Substitutions in a nanobody directed at an anti-sigma factor antagonist

The nanobody covers a surface of helices and adjoining loops on an anti-sigma factor antagonist from Planctomycetia, where hydrophobic side chains lie among polar and acidic ones. All structures and effects described here are computed predictions, and none has been measured in a laboratory.

Target sequence: MTNTKRIDVSESASVTVVRFKDSKIIDPESIQELGAELFDLIEQDDRKKLVLNFSDIEFLSSAALGKLITFDKKAKRAGSRLILTNISPEIFQVFAITNLDKLFEIKDTEADGLAVL

Starting nanobody sequence: QVQLVESGGGLVQAGGSLRLSCAASRRLPDFLIWAWFRQAPGKEREFVAKIILLIGETTYGDSVKGRFTISRDKGKNTVYLQMDSLKPEDTAVYYCAAVEAVPSPGRMYLEDYWGQGTQVTVSS

Here is the predicted structure of the unmutated complex.
Amino acid sequence: MTNTKRIDVSESASVTVVRFKDSKIIDPESIQELGAELFDLIEQDDRKKLVLNFSDIEFLSSAALGKLITFDKKAKRAGSRLILTNISPEIFQVFAITNLDKLFEIKDTEADGLAVL
Amino acid sequence: QVQLVESGGGLVQAGGSLRLSCAASRRLPDFLIWAWFRQAPGKEREFVAKIILLIGETTYGDSVKGRFTISRDKGKNTVYLQMDSLKPEDTAVYYCAAVEAVPSPGRMYLEDYWGQGTQVTVSS
């Protein structure tokens, strides 16, 4: 566990597993903090295998999606592998309509994500 | 409530150009997509173009690809459709649409907004 405000970070089978502390991330300050915390996993901590578990997310704003896109780019440049999991059908519609389902590597469950890392 | 208002329609000769505009009644940072559709008399509504705002990706219907360009004004709640090399077959009512991700208790959903339409008539 870290002292982060927006994410919970743990390890499972040498994979960094991220959960979100907020179900809705709407205000600009929270979105900036989320971005910074995610980016640190790559830039400061050099995490190579990551799962983002969306079980706790009920809403994603466009600005939060923008941070996820930037996070994925940073991960790819650093040689890290990022998998998104447990995305509800309602949230997945947002990924599908924005073509982000083709950008991100997505698995149904955390276990599925861990199995390929 | 969001209102979308199209403008810029009219009568033009084949081979000509028009620029349609669509303005939203308020700034919506959570709009995911702007799109244009059209409907000609006796035909079903046809997809024309869309822009995915987060990544700037544009997509066009096969019948307009290479002739139409969707764009947006980053400083305004406005999207445009530049229509070049117009043909009589482009005659239709053109509708703008937008998609917003909307939070609700325990979930989210996508909400579509539609304009009233603007007539484009291309004479031979």

Residues are numbered sequentially along each chain, without an antibody numbering scheme. Each mutant is a nanobody variant made from, and compared with, the best design so far.

1. M108Y, in CDR3, leaves predicted affinity about the same. Met108 lies against the target's Phe59, Ile91 and Val94 and forms a backbone hydrogen bond with its Glu58. Tyrosine keeps those hydrophobic contacts, reaches Glu90 and hydrogen-bonds to the Leu60 backbone instead. The exchange appears to be even, and methionine stays.

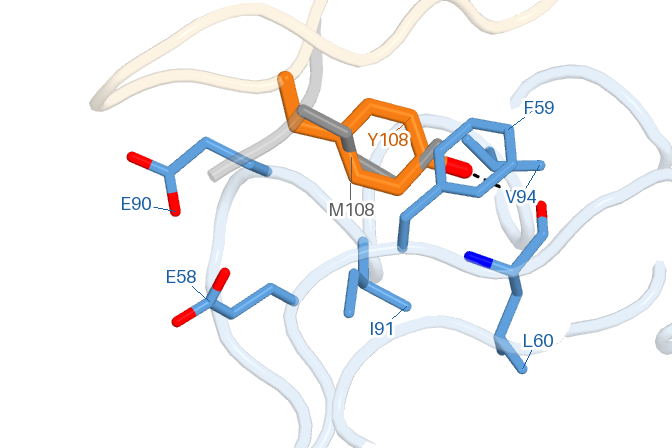
M108Y beside target Glu58, Phe59, Leu60, Glu90, Ile91 and Val94, with the old side chain gray, the new one orange and the target's residues blue. Dashes in these pictures mark polar contacts in a single prediction; a bond that most other predictions lack is treated as absent in the text.

2. With K50I, in CDR2, the modelled interface deteriorates sharply. Lys50 has no persistent contact with the target, yet the mutant cannot be placed reliably. The contacts do not explain this, though the lysine may support the nanobody's own loops.

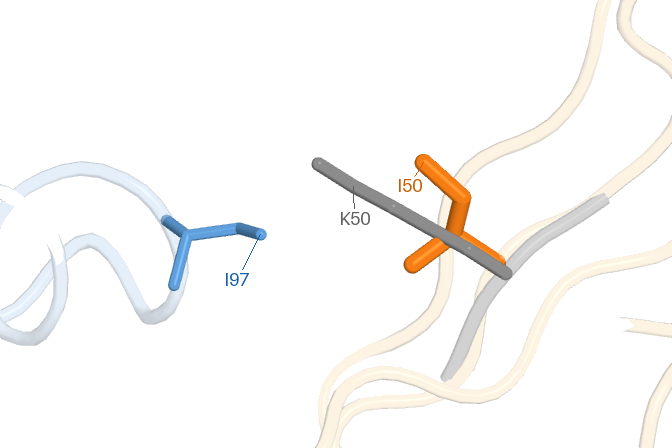
K50I overlaid on the earlier design's pose, near target Ile97.

3. The CDR3 double mutant A101Y/G106H is expected to be a much weaker binder. Ala101 only grazes the target's Phe59, Leu60 and Val94, and Gly106 its Glu58. With both enlarged, no dependable binding mode emerges. Crowding or a changed loop shape is plausible, but either substitution could be responsible.

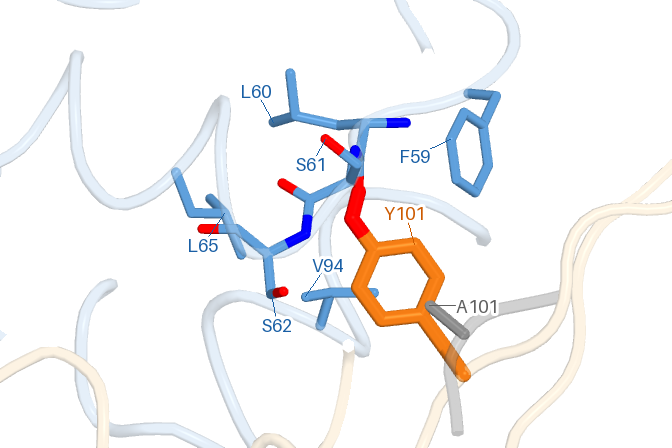
A101Y with target Phe59, Leu60, Ser61, Ser62, Leu65 and Val94.

4. Predicted affinity is higher with P103Y, in CDR3. Proline rests only on the target's Phe59, whereas tyrosine also lies along Lys24 and Glu58 and hydrogen-bonds to the latter. An aromatic ring with a polar tip seems to suit this mixed patch, although the nanobody's Leu32 loses contact with target Ser62. This mutant becomes the best design so far.

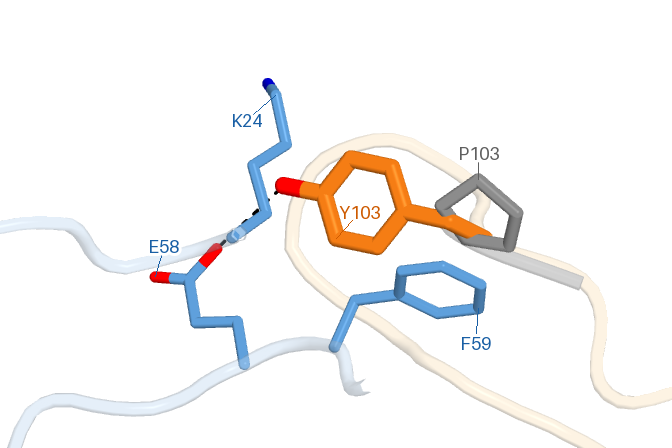
P103Y with target Lys24, Glu58 and Phe59.

5. D30N, in CDR1, lowers predicted affinity. Asp30 hydrogen-bonds to the target's Ser62. The neutral asparagine bonds to that residue's backbone and sits against Phe59 and Ser61. These contacts offer no clear reason for the decline, and the mutant is set aside.

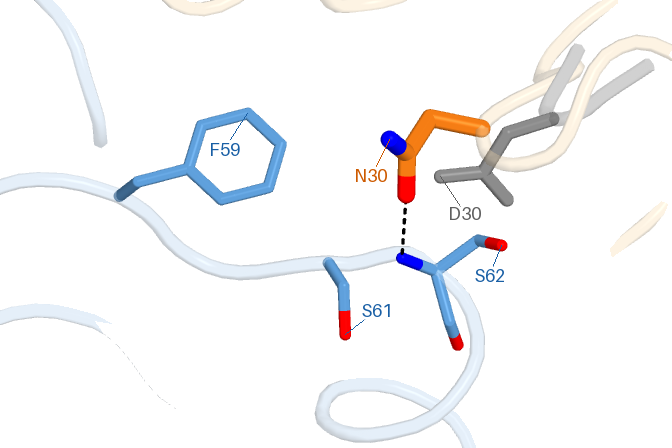
D30N with target Phe59, Ser61 and Ser62.

6. Combining L32Y in CDR1 with V102Q in CDR3 makes the modelled interface deteriorate severely. Leu32 sits on the target's Val94 and Thr98, while Val102 just brushes its Phe59. The mutant has no reliable placement. Tyrosine may fit the leucine's site poorly, but its effect cannot be separated from that of the glutamine.

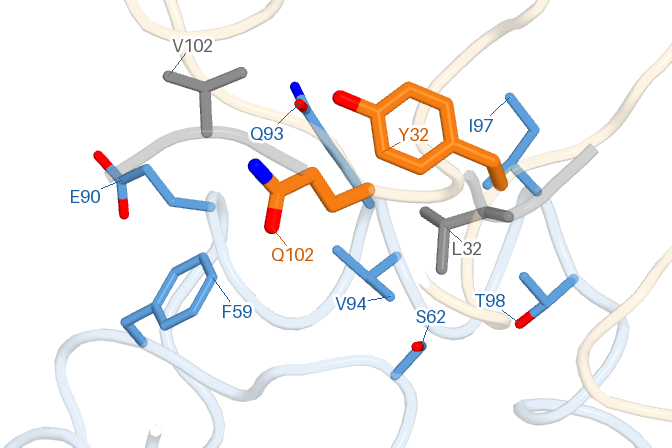
L32Y and V102Q overlaid on the earlier design's pose, with target Phe59, Ser62, Val94, Ile97 and Thr98.

7. L110Y, in CDR3, gives a far lower predicted affinity. Leu110 lies against Gln93 and Ile97 on a target helix, and with tyrosine the complex is no longer modelled with confidence. The longer, rigid side chain probably cannot match the leucine's fit.

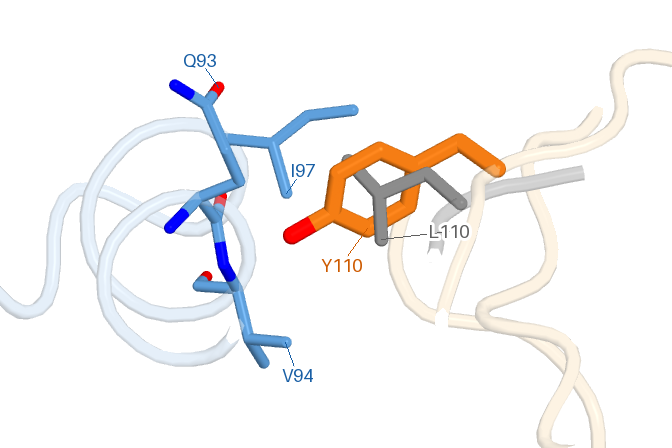
L110Y with target Gln93, Val94 and Ile97.

8. The mutant carrying L54I in CDR2 and A101S in CDR3 is expected to be a weaker binder. Leu54 contacts the target's Ser62, Leu65 and Ile69, and isoleucine adds Gly66 and Leu100. Ser101, like alanine, only skims target Phe59 and Val94. Wider contact brings no gain here. The cost could lie in isoleucine's different branching or in a hydroxyl near hydrophobic residues.

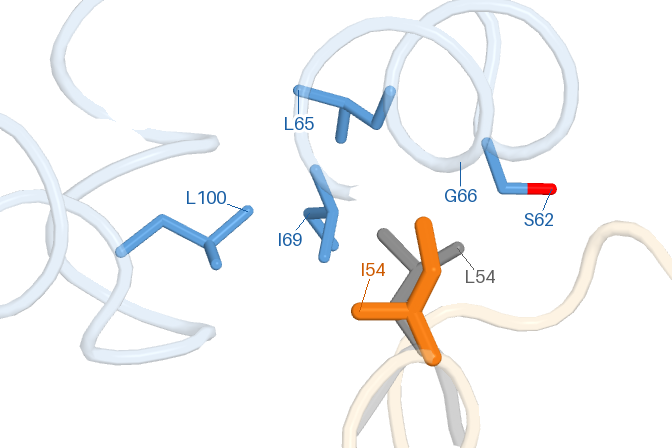
L54I with target Ser62, Leu65, Gly66, Ile69 and Leu100.

9. The modelled interface improves with F31V, in CDR1. Phe31 has no lasting contact with the target, and valine only grazes its Ser62. Elsewhere, the nanobody's Asp30 gains contact with target Ser61, while its Ile52 loses contact with target Asn99. The benefit is probably indirect, perhaps through a resettling of CDR1. Val31 is carried forward.

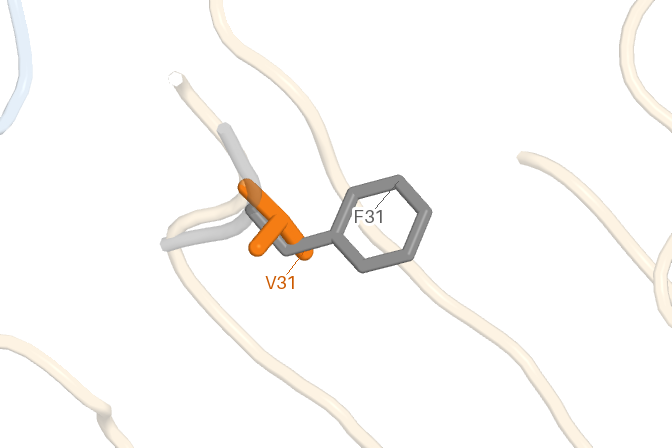
Close-up of F31V, with no target residue near enough to be drawn.

10. D30N in CDR1 together with P105G in CDR3 raises predicted affinity. Asn30 repeats the contacts that aspartate now makes, lying against the target's Phe59 and Ser61 and hydrogen-bonding to the Ser62 backbone. Neither proline nor glycine at 105 has a consistent target contact. However, the nanobody's Arg107 gains a salt bridge to target Glu90, while its Leu54 leaves target Ser62.

Glycine may let CDR3 adjust, which would fit the poor result of D30N alone in mutant 5. That mutant still had Phe31, though, so the credit remains uncertain. Both substitutions are kept.

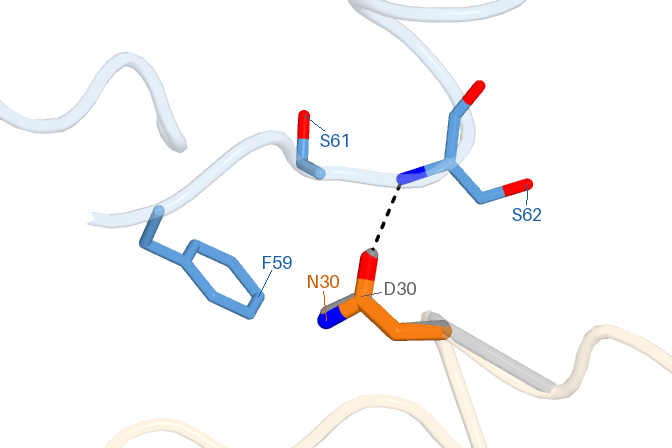
D30N with target Phe59, Ser61 and Ser62.

11. Predicted affinity is lower for the CDR3 pair Y103H/L110G. Histidine preserves tyrosine's contacts with the target's Lys24, Glu58 and Phe59, including the hydrogen bond. Glycine gives up target Gln93 and Ile97 and barely reaches Val94. Removing the leucine side chain is the likelier cause, although it is not tested alone and contacts also shift in all three CDRs.

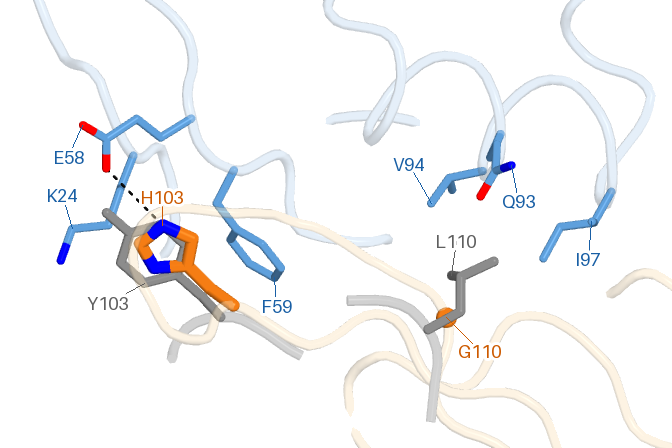
Y103H and L110G with target Lys24, Glu58, Phe59, Gln93, Val94 and Ile97.

12. L54S, in CDR2, is expected to be a much weaker binder. Leucine rests firmly on the target's Leu65 and Ile69, which the small, polar serine scarcely reaches. New contacts from the nanobody's Ala101 to target Phe59, and from its Met108 to target Glu90, do not compensate. This helical patch appears to need a well-fitting hydrophobic side chain.

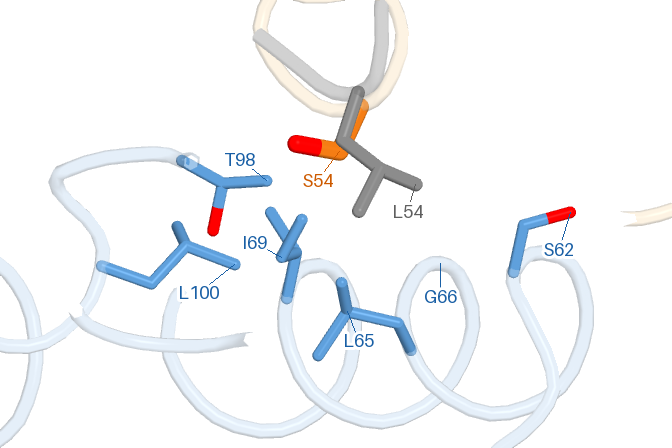
L54S with target Leu65, Ile69, Thr98 and Leu100.

13. With I55L in CDR2 and M108S in CDR3, the modelled interface improves. Ile55 only brushes the target's Thr98, Asn99 and Leu100, whereas leucine settles against Ile69 and Leu100. Ser108 keeps only light contact around the target patch of Phe59 and Ile91 that methionine covered, and the nanobody's Ala101 closes onto Phe59. Better hydrophobic contact at 55 is a plausible explanation, but neither substitution is isolated. The pair enters the best design so far.

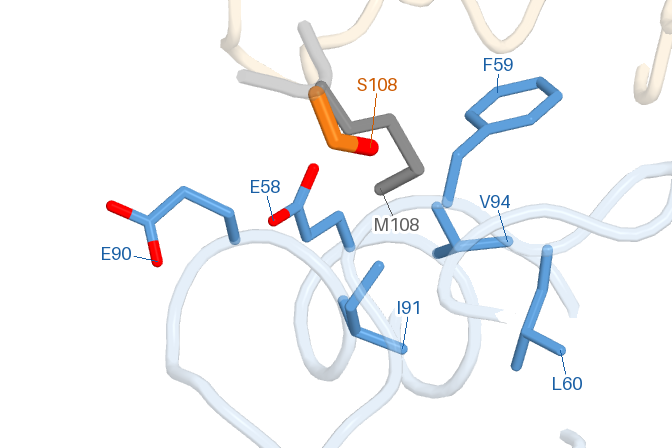
M108S with target Glu58, Phe59, Leu60, Glu90, Ile91 and Val94.

14. P29Y, in CDR1, has no appreciable effect on predicted affinity. Proline grazes the target's Ser62, and tyrosine hydrogen-bonds to it through its own backbone, with no evident role for the ring. The nanobody's Asn30 meanwhile loses contact with target Phe59, which may offset the new bond. Proline is retained.

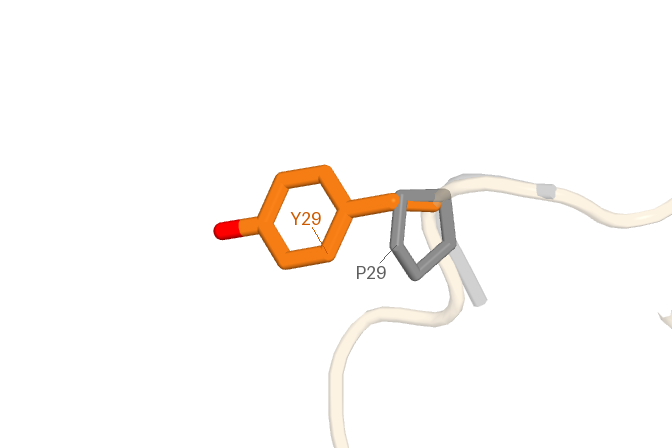
Close-up of P29Y, with no target residue within drawing range.

15. Predicted affinity falls steeply with L32T in CDR1 and L54V in CDR2. Leu32 contacts the target's Val94 and Thr98, and Leu54 its Leu65 and Ile69. With shorter, β-branched residues at both positions, no trustworthy complex is obtained. Poorer filling of both sites is a reasonable inference, though the share of each is unknown.

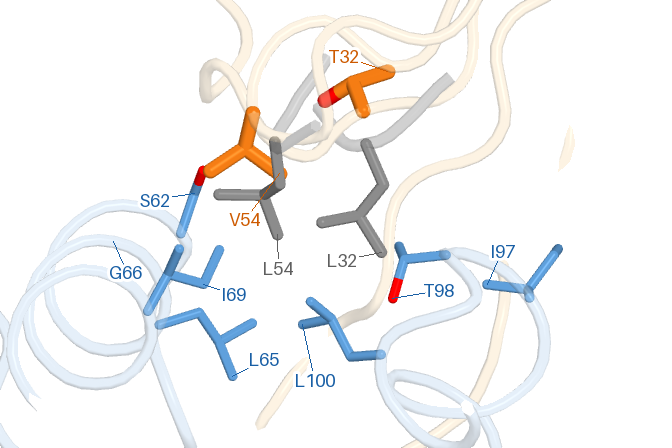
L32T and L54V overlaid on the earlier design's pose, with target Leu65, Ile69, Ile97, Thr98 and Leu100.

16. The modelled interface is essentially unchanged by I33V, in CDR1. Valine lies against the target's Ile97 just as isoleucine does, although the neighboring Leu32 loses contact with target Val94. The position seems to tolerate a slightly smaller aliphatic residue, but with no gain, isoleucine stays.

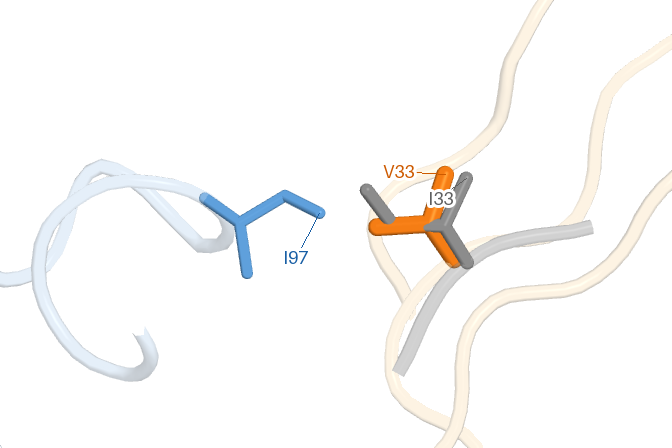
I33V with target Ile97.

17. L55R, in CDR2, is expected to be a weaker binder. Arginine abandons leucine's contacts with the target's Ile69 and Leu100 and lies against Leu103 instead. It forms no salt bridge, so a charged group probably offers little on this hydrophobic surface.

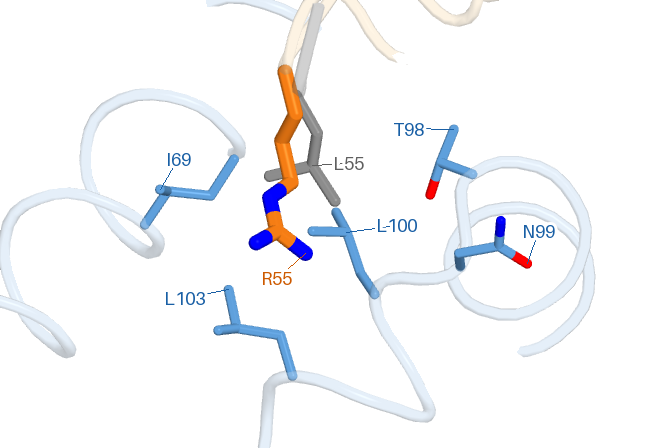
L55R with target Ile69, Leu100 and Leu103.

18. With L32Q in CDR1 and L55K in CDR2, the modelled interface deteriorates greatly. Glutamine keeps leucine's contacts with the target's Val94 and Thr98, adds Ile97 and hydrogen-bonds to Ser62. Lysine leaves target Ile69 and Leu100 and finds no stable partner. The nanobody's Glu57 also loses its hydrogen bond to target Asn99, while its Leu54 regains target Ser62. The result agrees with the cost of arginine at 55, but a polar amide at 32 may contribute too.

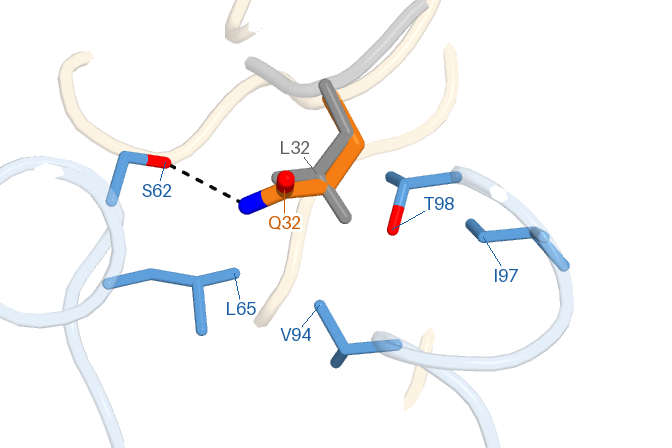
L32Q with target Ser62, Val94, Ile97 and Thr98.

The best design overall is mutant 13, which carries D30N, F31V, P103Y, P105G, I55L and M108S. Its interface is modelled with confidence, and its predicted affinity is far higher than that of the starting nanobody.

Final nanobody sequence: QVQLVESGGGLVQAGGSLRLSCAASRRLPNVLIWAWFRQAPGKEREFVAKIILLLGETTYGDSVKGRFTISRDKGKNTVYLQMDSLKPEDTAVYYCAAVEAVYSGGRSYLEDYWGQGTQVTVSS

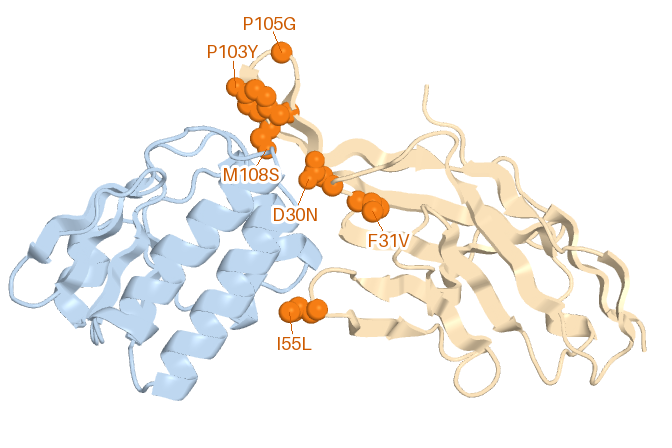
The final complex, with the target pale blue, the nanobody pale orange and the side chains that differ from the start shown as orange spheres.

Against this target, the predictions favor aliphatic side chains on the helices. The nanobody's Leu54 and Leu55 cover target Leu65, Ile69 and Leu100. Its Leu32 and Ile52 meet target Thr98, with Leu32 also reaching Val94, and its Ile33, Val99 and Leu110 gather around target Ile97. Leucine is the favored residue at 32, 54, 55 and 110, although position 32 is only ever changed alongside another, and valine serves equally well at 33.

On the target's loops, the predictions favor a polar aromatic residue at nanobody position 103, with tyrosine spanning target Lys24, Glu58 and Phe59. Hydrogen bonds from the nanobody's Asn30 to target Ser62 and from its Glu57 to target Asn99 complete the interface. Position 108 does not appear to need bulk, and the smaller Val31 is preferred to phenylalanine despite making little contact.

The predictions argue against serine at 54, a positive charge at 55, tyrosine at 110, enlarging 101 and 106 together, and replacing Lys50 with isoleucine.